Nanobody design against a clostridial DUF3343 protein

The target is a DUF3343 domain-containing protein from Clostridia, possibly a single domain of it: MNEMYIISFNSTHQAIKCDKLFGKNEMDYTVLPTPREITQSCGMSIAFAIEDIDNIKEIINQNQIEYKGIYKIYKQDGKKQVEEIN

The starting nanobody, numbered sequentially along its chain, is: QVQLVESGGGLVQAGGSLRLSCAASGRTDGILFMGWFRQAPGKEREFVAVVLTANGGTDYAHSVKGRFTISRDNAKNTVYLQMNSLKPEDTAVYYCAVMRLEPTGKNRWYWGQGTQVTVSS

Modelled complex:
Amino acid sequence: MNEMYIISFNSTHQAIKCDKLFGKNEMDYTVLPTPREITQSCGMSIAFAIEDIDNIKEIINQNQIEYKGIYKIYKQDGKKQVEEIN
Amino acid sequence: QVQLVESGGGLVQAGGSLRLSCAASGRTDGILFMGWFRQAPGKEREFVAVVLTANGGTDYAHSVKGRFTISRDNAKNTVYLQMNSLKPEDTAVYYCAVMRLEPTGKNRWYWGQGTQVTVSS
Repeated sequence: MNEMYIISFNSTHQAIKCDKLFGKNEMDYTVLPTPREITQSCGMSIAFAIEDIDNIKEIINQNQIEYKGIYKIYKQDGKKQVEEIN
Repeated sequence: QVQLVESGGGLVQAGGSLRLSCAASGRTDGILFMGWFRQAPGKEREFVAVVLTANGGTDYAHSVKGRFTISRDNAKNTVYLQMNSLKPEDTAVYYCAVMRLEPTGKNRWYWGQGTQVTVSS
């Protein structure tokens, strides 16, 4: 697969809360550093399966998680592209 | 198995400084983040600072930004927390933590035993 979906957060605290919630819900996910294309600063993000996007949005809303955005990351013509998705 | 050993805690007057150290040993391949958390009596454990092993990027809790600095020695898998301008509200047990990507593909947190930091007025 040449694409990845991530949710990025405004703070590491929010990312850690989300990690706990996603684990509690037995989701298939991976914690990773936020790509520099999204931010120049260090941060934590969570990669997830696109099939879970509605479940993720529900968890975020129910727990009042503050996040930066949800992004699709893929390669086009050998270049990494970052697209915010809703 | 990752083992974490903290050191450097103690008693210090407000305005003072301390430097915490944490050495990671065991299966240290796959560590993604190294960081510090703290827990004051009667409170939940809270995030303090983190450093990414891949590029050295850092992040901090708002309450310590500008006063605390996290750094890492890649060669020794050791992380440090320089704590300056300490306040009584910084009093807590400080825990070293790492997140490791397990061979299964899941991320797992490992925790040290904690080191006490007490800041007197």

All structures and binding outcomes here come from prediction rather than measurement.

In the first step, Phe33Arg appears to impair predicted binding severely relative to the starting design, which serves as the reference. Phe33, in the binder's CDR1, rests against the target's Val31 and Met44. With arginine there, the complex cannot be modelled reliably, probably because a charged group is poorly accommodated between these nonpolar side chains.

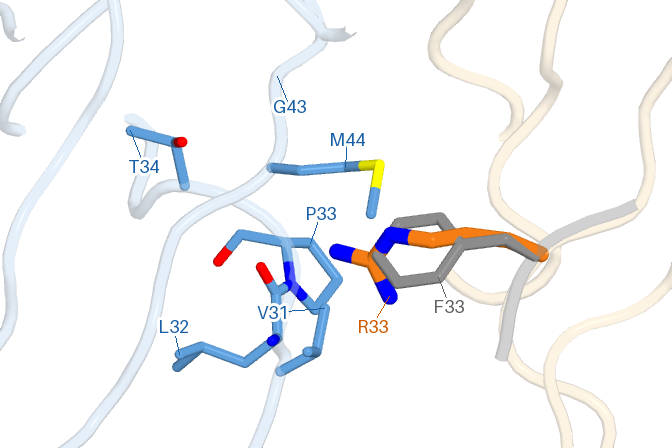
Phe33Arg is overlaid on the reference pose near target Val31 and Met44, with the old side chain in gray, the new one in orange and target residues in blue. These views use one predicted model apiece and draw its polar contacts as dashes; the discussion ignores those that don't recur across predictions.

With Asp59Leu in place, the target is predicted to be engaged far worse than by the reference. Asp59, in CDR2, lies against target Thr12 and hydrogen bonds to both its side chain and its backbone. Leucine is similar in size but can make neither bond, which may be why no dependable pose emerges.

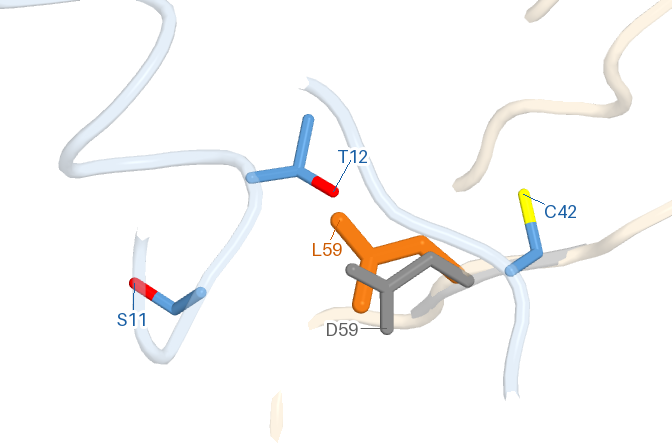
Asp59Leu is overlaid on the reference pose beside target Ser11, Thr12 and Cys42.

Should the binder carry Asp59Tyr, its affinity is expected to fall sharply. The binding mode is again uncertain. Tyrosine can hydrogen bond, but its hydroxyl sits beyond a large ring and probably cannot stand in for the short carboxylate that meets target Thr12. Asp59 stays.

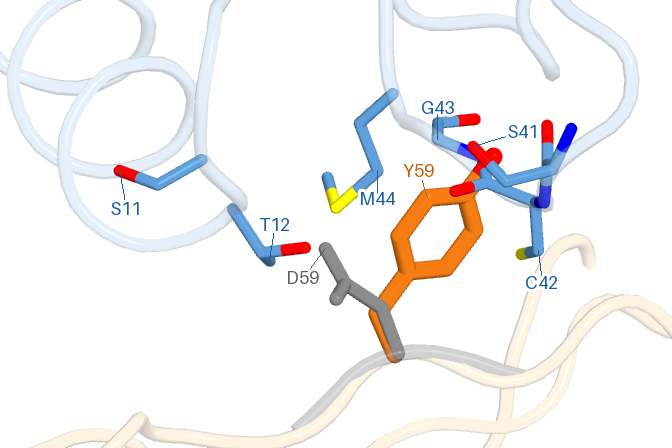
Asp59Tyr is overlaid on the reference pose near target Ser11, Thr12 and Ser41 through Met44.

Thr58Ile appears to have little effect on predicted binding. This CDR2 threonine only grazes target Cys42, and isoleucine makes no consistent contact. The added hydrophobic surface seems to have nothing to cover, and the mutation is not kept.

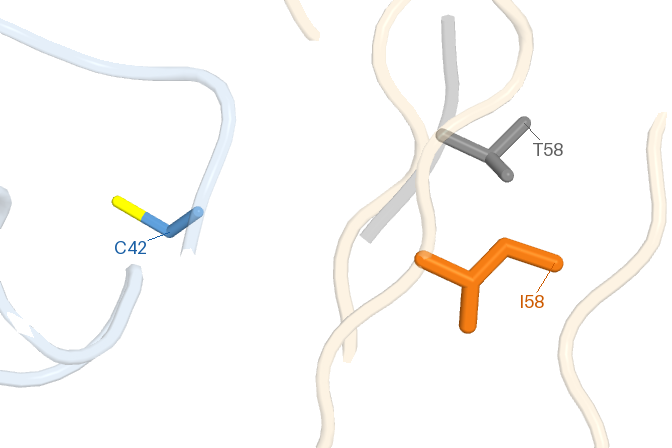
Thr58Ile is shown with target Cys42.

With Gly105Ile in place, the modelled binder engages the target less well than the reference does. Gly105, in CDR3, just brushes target Thr30, and the variant has no trustworthy pose. So slight a contact does not explain the loss, but glycine allows backbone angles that a branched residue resists, so the shape of the loop may be at stake.

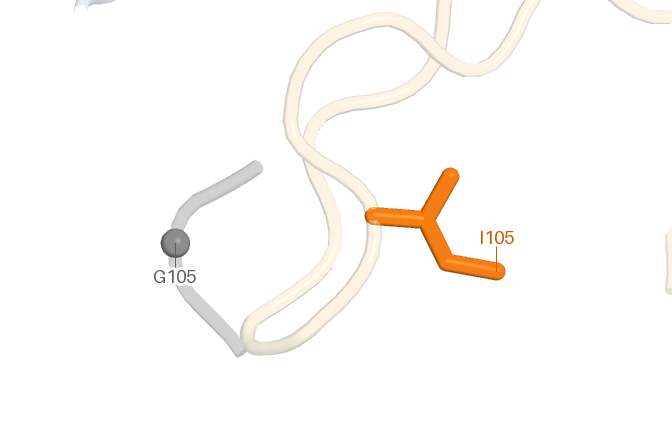
Gly105Ile is overlaid on the reference pose, with no target residue near enough to draw.

Should the binder carry Asn55Asp, its predicted affinity falls. Asn55, in CDR2, makes a glancing contact with target Arg36. Aspartate could in principle pair with that arginine, yet it holds no stable contact. Elsewhere, the binder's Val50 picks up target Ile16 and Asp59 bonds to the backbone of target His13. Against that, Phe47 leaves target Thr12, Leu52 leaves target Cys42, and Asp59 loses its bond to the Thr12 side chain. These mixed changes give no clear cause, and the reference stands.

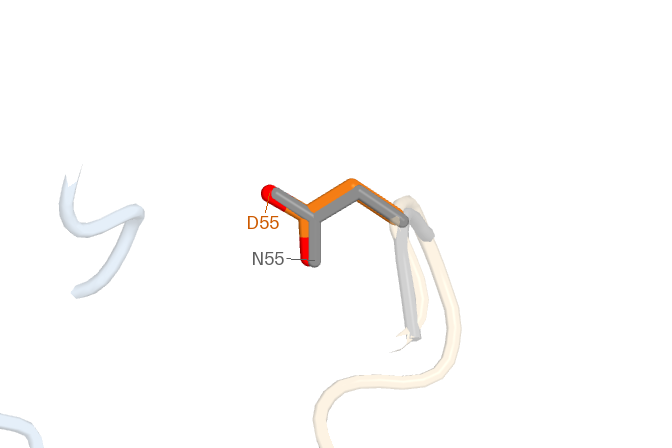
Asn55Asp is shown with the earlier binder overlaid on the new pose and no target residue near enough to draw.

Asn107Val appears to do major harm to binding in the model. Asn107, in CDR3, packs against target Val31 and hydrogen bonds to its backbone, in a strand. Valine offers a nonpolar surface but no polar side-chain group, and the missing bond plausibly accounts for the lack of a reliable pose.

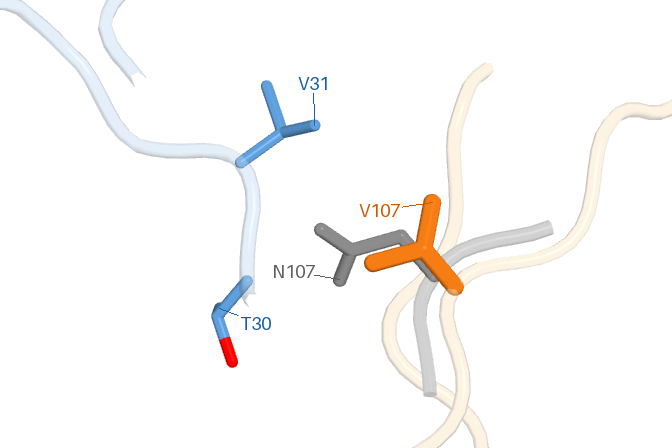
Asn107Val is overlaid on the reference pose beside target Thr30 and Val31.

With Phe33His in place, computed engagement of the target is much poorer than for the reference, and the binder's placement is uncertain. Histidine keeps a flat ring, but a polar one. As with arginine, this suggests that target Val31 and Met44 favor a hydrophobic partner.

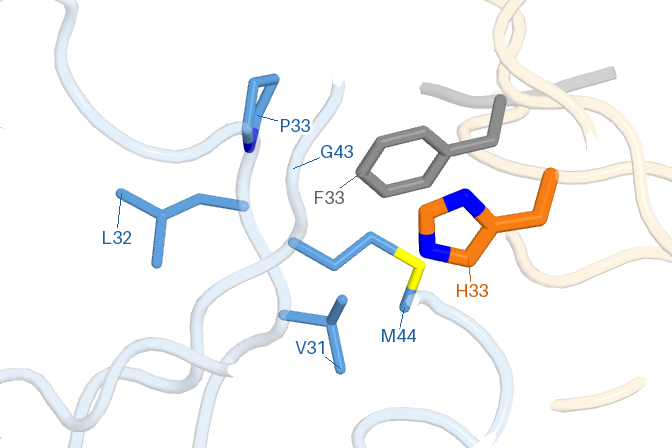
Phe33His is shown near target Val31, Leu32, Pro33, Gly43 and Met44.

Should the binder carry Asn107Ile, its affinity is predicted to drop steeply. Like valine, isoleucine cannot reproduce the hydrogen bond to the backbone of target Val31, and no convincing pose results. One more carbon evidently does not compensate, so the starting design remains the reference.

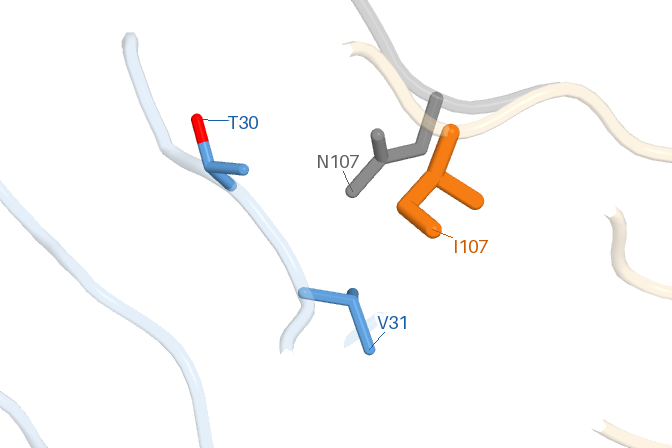
Asn107Ile is shown beside target Thr30 and Val31.

Gly57Thr appears to improve predicted binding. Gly57, in CDR2, is only in fleeting touch with target Cys42, and the threonine has no lasting target contact of its own. The binder's Phe33 gains packing against target Gly43, while Leu52 loses Cys42. The benefit therefore seems indirect, perhaps through a stiffer or slightly reseated loop. The Gly57Thr design becomes the reference.

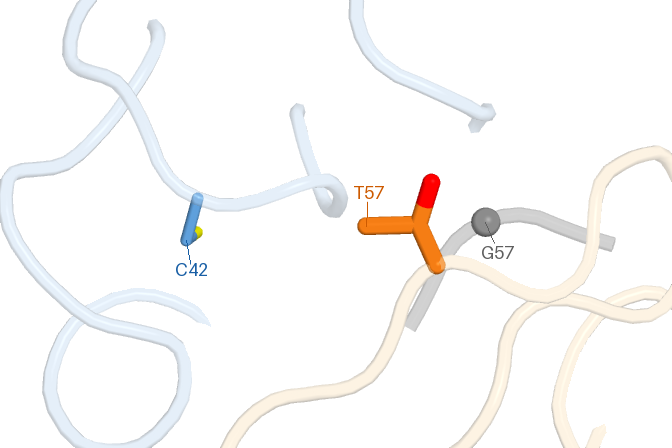
Gly57Thr is shown with target Cys42.

With Phe33His placed in this new reference, the target is expected to be engaged far less well. Phe33 now lies against target Leu32, Gly43 and Met44, still a largely nonpolar surface. Histidine once more leaves the pose unresolved, consistent with a poor match between its polar ring and that surface.

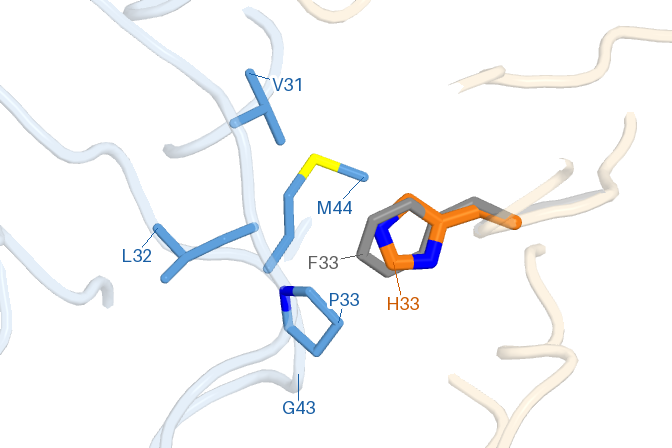
Phe33His is overlaid on the reference pose near target Val31, Leu32, Pro33, Gly43 and Met44.

Should the reference carry Gly105Ile, its modelled affinity falls a long way. Gly105 still sits at the very edge of target Thr30, and isoleucine again yields no reliable complex. A loss in both backgrounds suggests that CDR3 needs the small size or flexibility of glycine here.

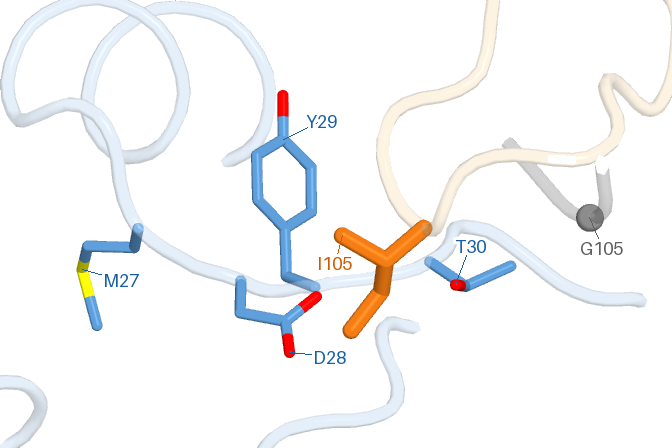
Gly105Ile is overlaid on the reference pose beside target Met27 through Thr30.

Phe33Leu appears to strengthen computed binding, and the pose shifts. Where phenylalanine met target Leu32, Gly43 and Met44, leucine packs against Ile16 and Met44. Its neighbors find new partners too: the binder's Leu32 reaches target Val31, Val50 reaches target Ile16, and Leu52 reaches target Met44. In exchange, Phe37 comes off target Ile16, Phe47 comes off target Thr12, and Asp59 gives up its bond to the Thr12 side chain. Together with the arginine and histidine results, this suggests that position 33 needs hydrophobicity rather than a ring, and that a smaller side chain lets the surrounding residues settle in. The reference is now Gly57Thr+Phe33Leu.

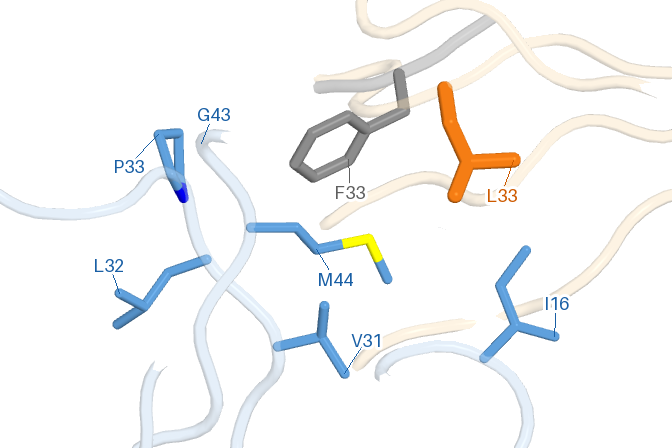
Phe33Leu is shown among target Ile16, Val31, Leu32, Pro33, Gly43 and Met44.

With Asn107Trp in place, predicted engagement is much worse than for the reference. Tryptophan spreads over target Val31, Leu32 and Pro33, but the hydrogen bond to the Val31 backbone disappears. The binder's framework gains contacts, with Phe37 returning to target Ile16 and Glu44 forming salt bridges to target Lys20 and Lys24. Meanwhile, the binder's Leu32 loses target Val31, and Leu33 loses target Ile16 and Met44. The new contacts apparently cannot make up for the backbone bond and the CDR1 packing, and the mutation is dropped.

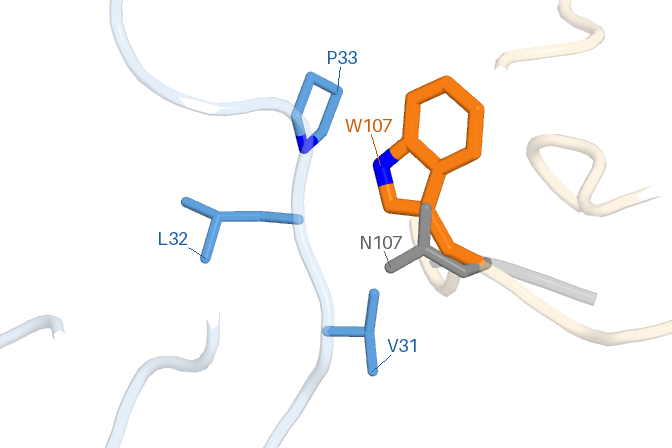
Asn107Trp is shown near target Val31, Leu32 and Pro33, with the earlier binder overlaid on the new pose.

Should the binder carry Asp59Thr, its affinity is expected to decline. In the reference, Asp59 hydrogen bonds to the backbone of target Thr12 and His13, whereas threonine merely skims Ser11, Thr12 and His13. Backbone NH groups near the start of a helix are good partners for a carboxylate, which could explain why leucine, tyrosine and threonine all fall short of aspartate.

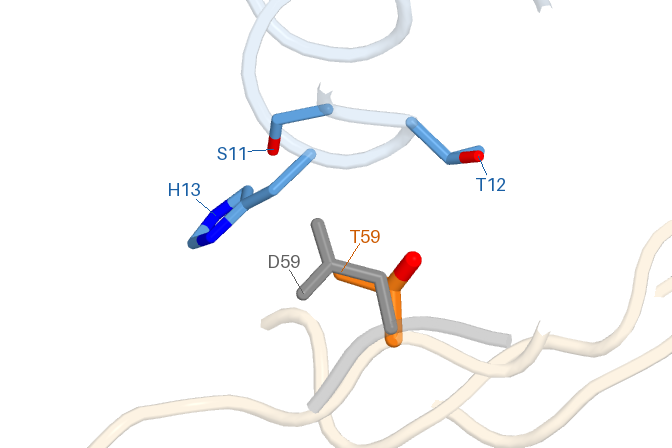
Asp59Thr is shown beside target Ser11, Thr12 and His13.

Asn107Thr appears to weaken predicted binding greatly. Threonine still packs against target Val31 and makes a hydrogen bond to target Asp19, but the bond to the Val31 backbone is gone, and the binder's Leu32 loses target Pro33. Polarity alone thus seems insufficient. Valine, isoleucine, tryptophan and threonine all lack the asparagine amide, whose reach and geometry probably suit this strand.

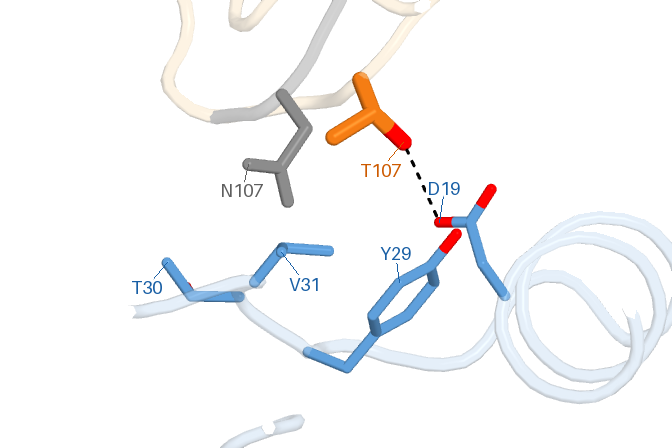
Asn107Thr is shown with target Asp19, Tyr29, Thr30 and Val31.

The best design overall is Gly57Thr+Phe33Leu. It is predicted to bind far better than the starting nanobody, although confidence in its modelled interface is only moderate.

Its sequence is: QVQLVESGGGLVQAGGSLRLSCAASGRTDGILLMGWFRQAPGKEREFVAVVLTANGTTDYAHSVKGRFTISRDNAKNTVYLQMNSLKPEDTAVYYCAVMRLEPTGKNRWYWGQGTQVTVSS

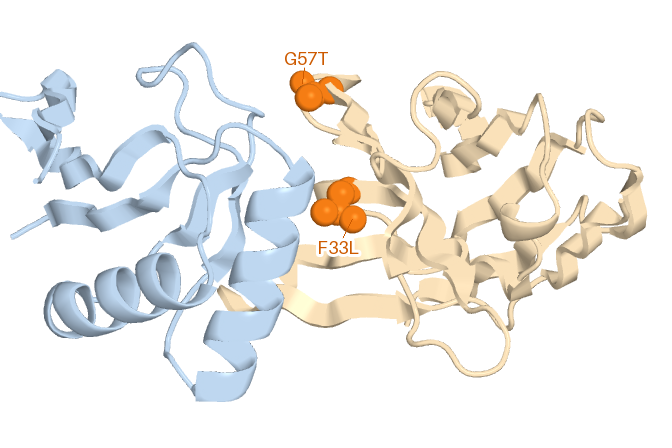
The final complex is shown with the target in pale blue, the binder in pale orange and the side chains changed by Phe33Leu and Gly57Thr as orange spheres.

For this target, the predictions favor a hydrophobic center held between two polar anchors. The center covers target Ile16, Val31 and Met44, with leucine preferred to phenylalanine at binder position 33. Around it, the binder's Leu32 meets target Val31 and Pro33, Phe47 meets His13 and Ile16, Val50 meets Thr12 and Ile16, and Leu52 meets Thr12, Gly43 and Met44. Binder Met99 lies against target Asp19, Val31 and Met44, while Trp109 rests on Ile16 and hydrogen bonds to Asp19. These surrounding residues are not mutated in any step, so their roles are inferred from contacts alone.

The anchors are the binder's Asp59, whose carboxylate meets the helical backbone at target Thr12 and His13, and Asn107, whose amide meets the strand backbone at target Val31. The predictions also favor glycine at binder position 105, which in the final model forms a backbone hydrogen bond with target Thr30, and threonine at 57, probably for its effect on the loop. They weigh against charged or polar side chains at 33, isoleucine at 105, aspartate at 55, and trading either anchor for added bulk, hydrophobic surface or a different hydrogen bond.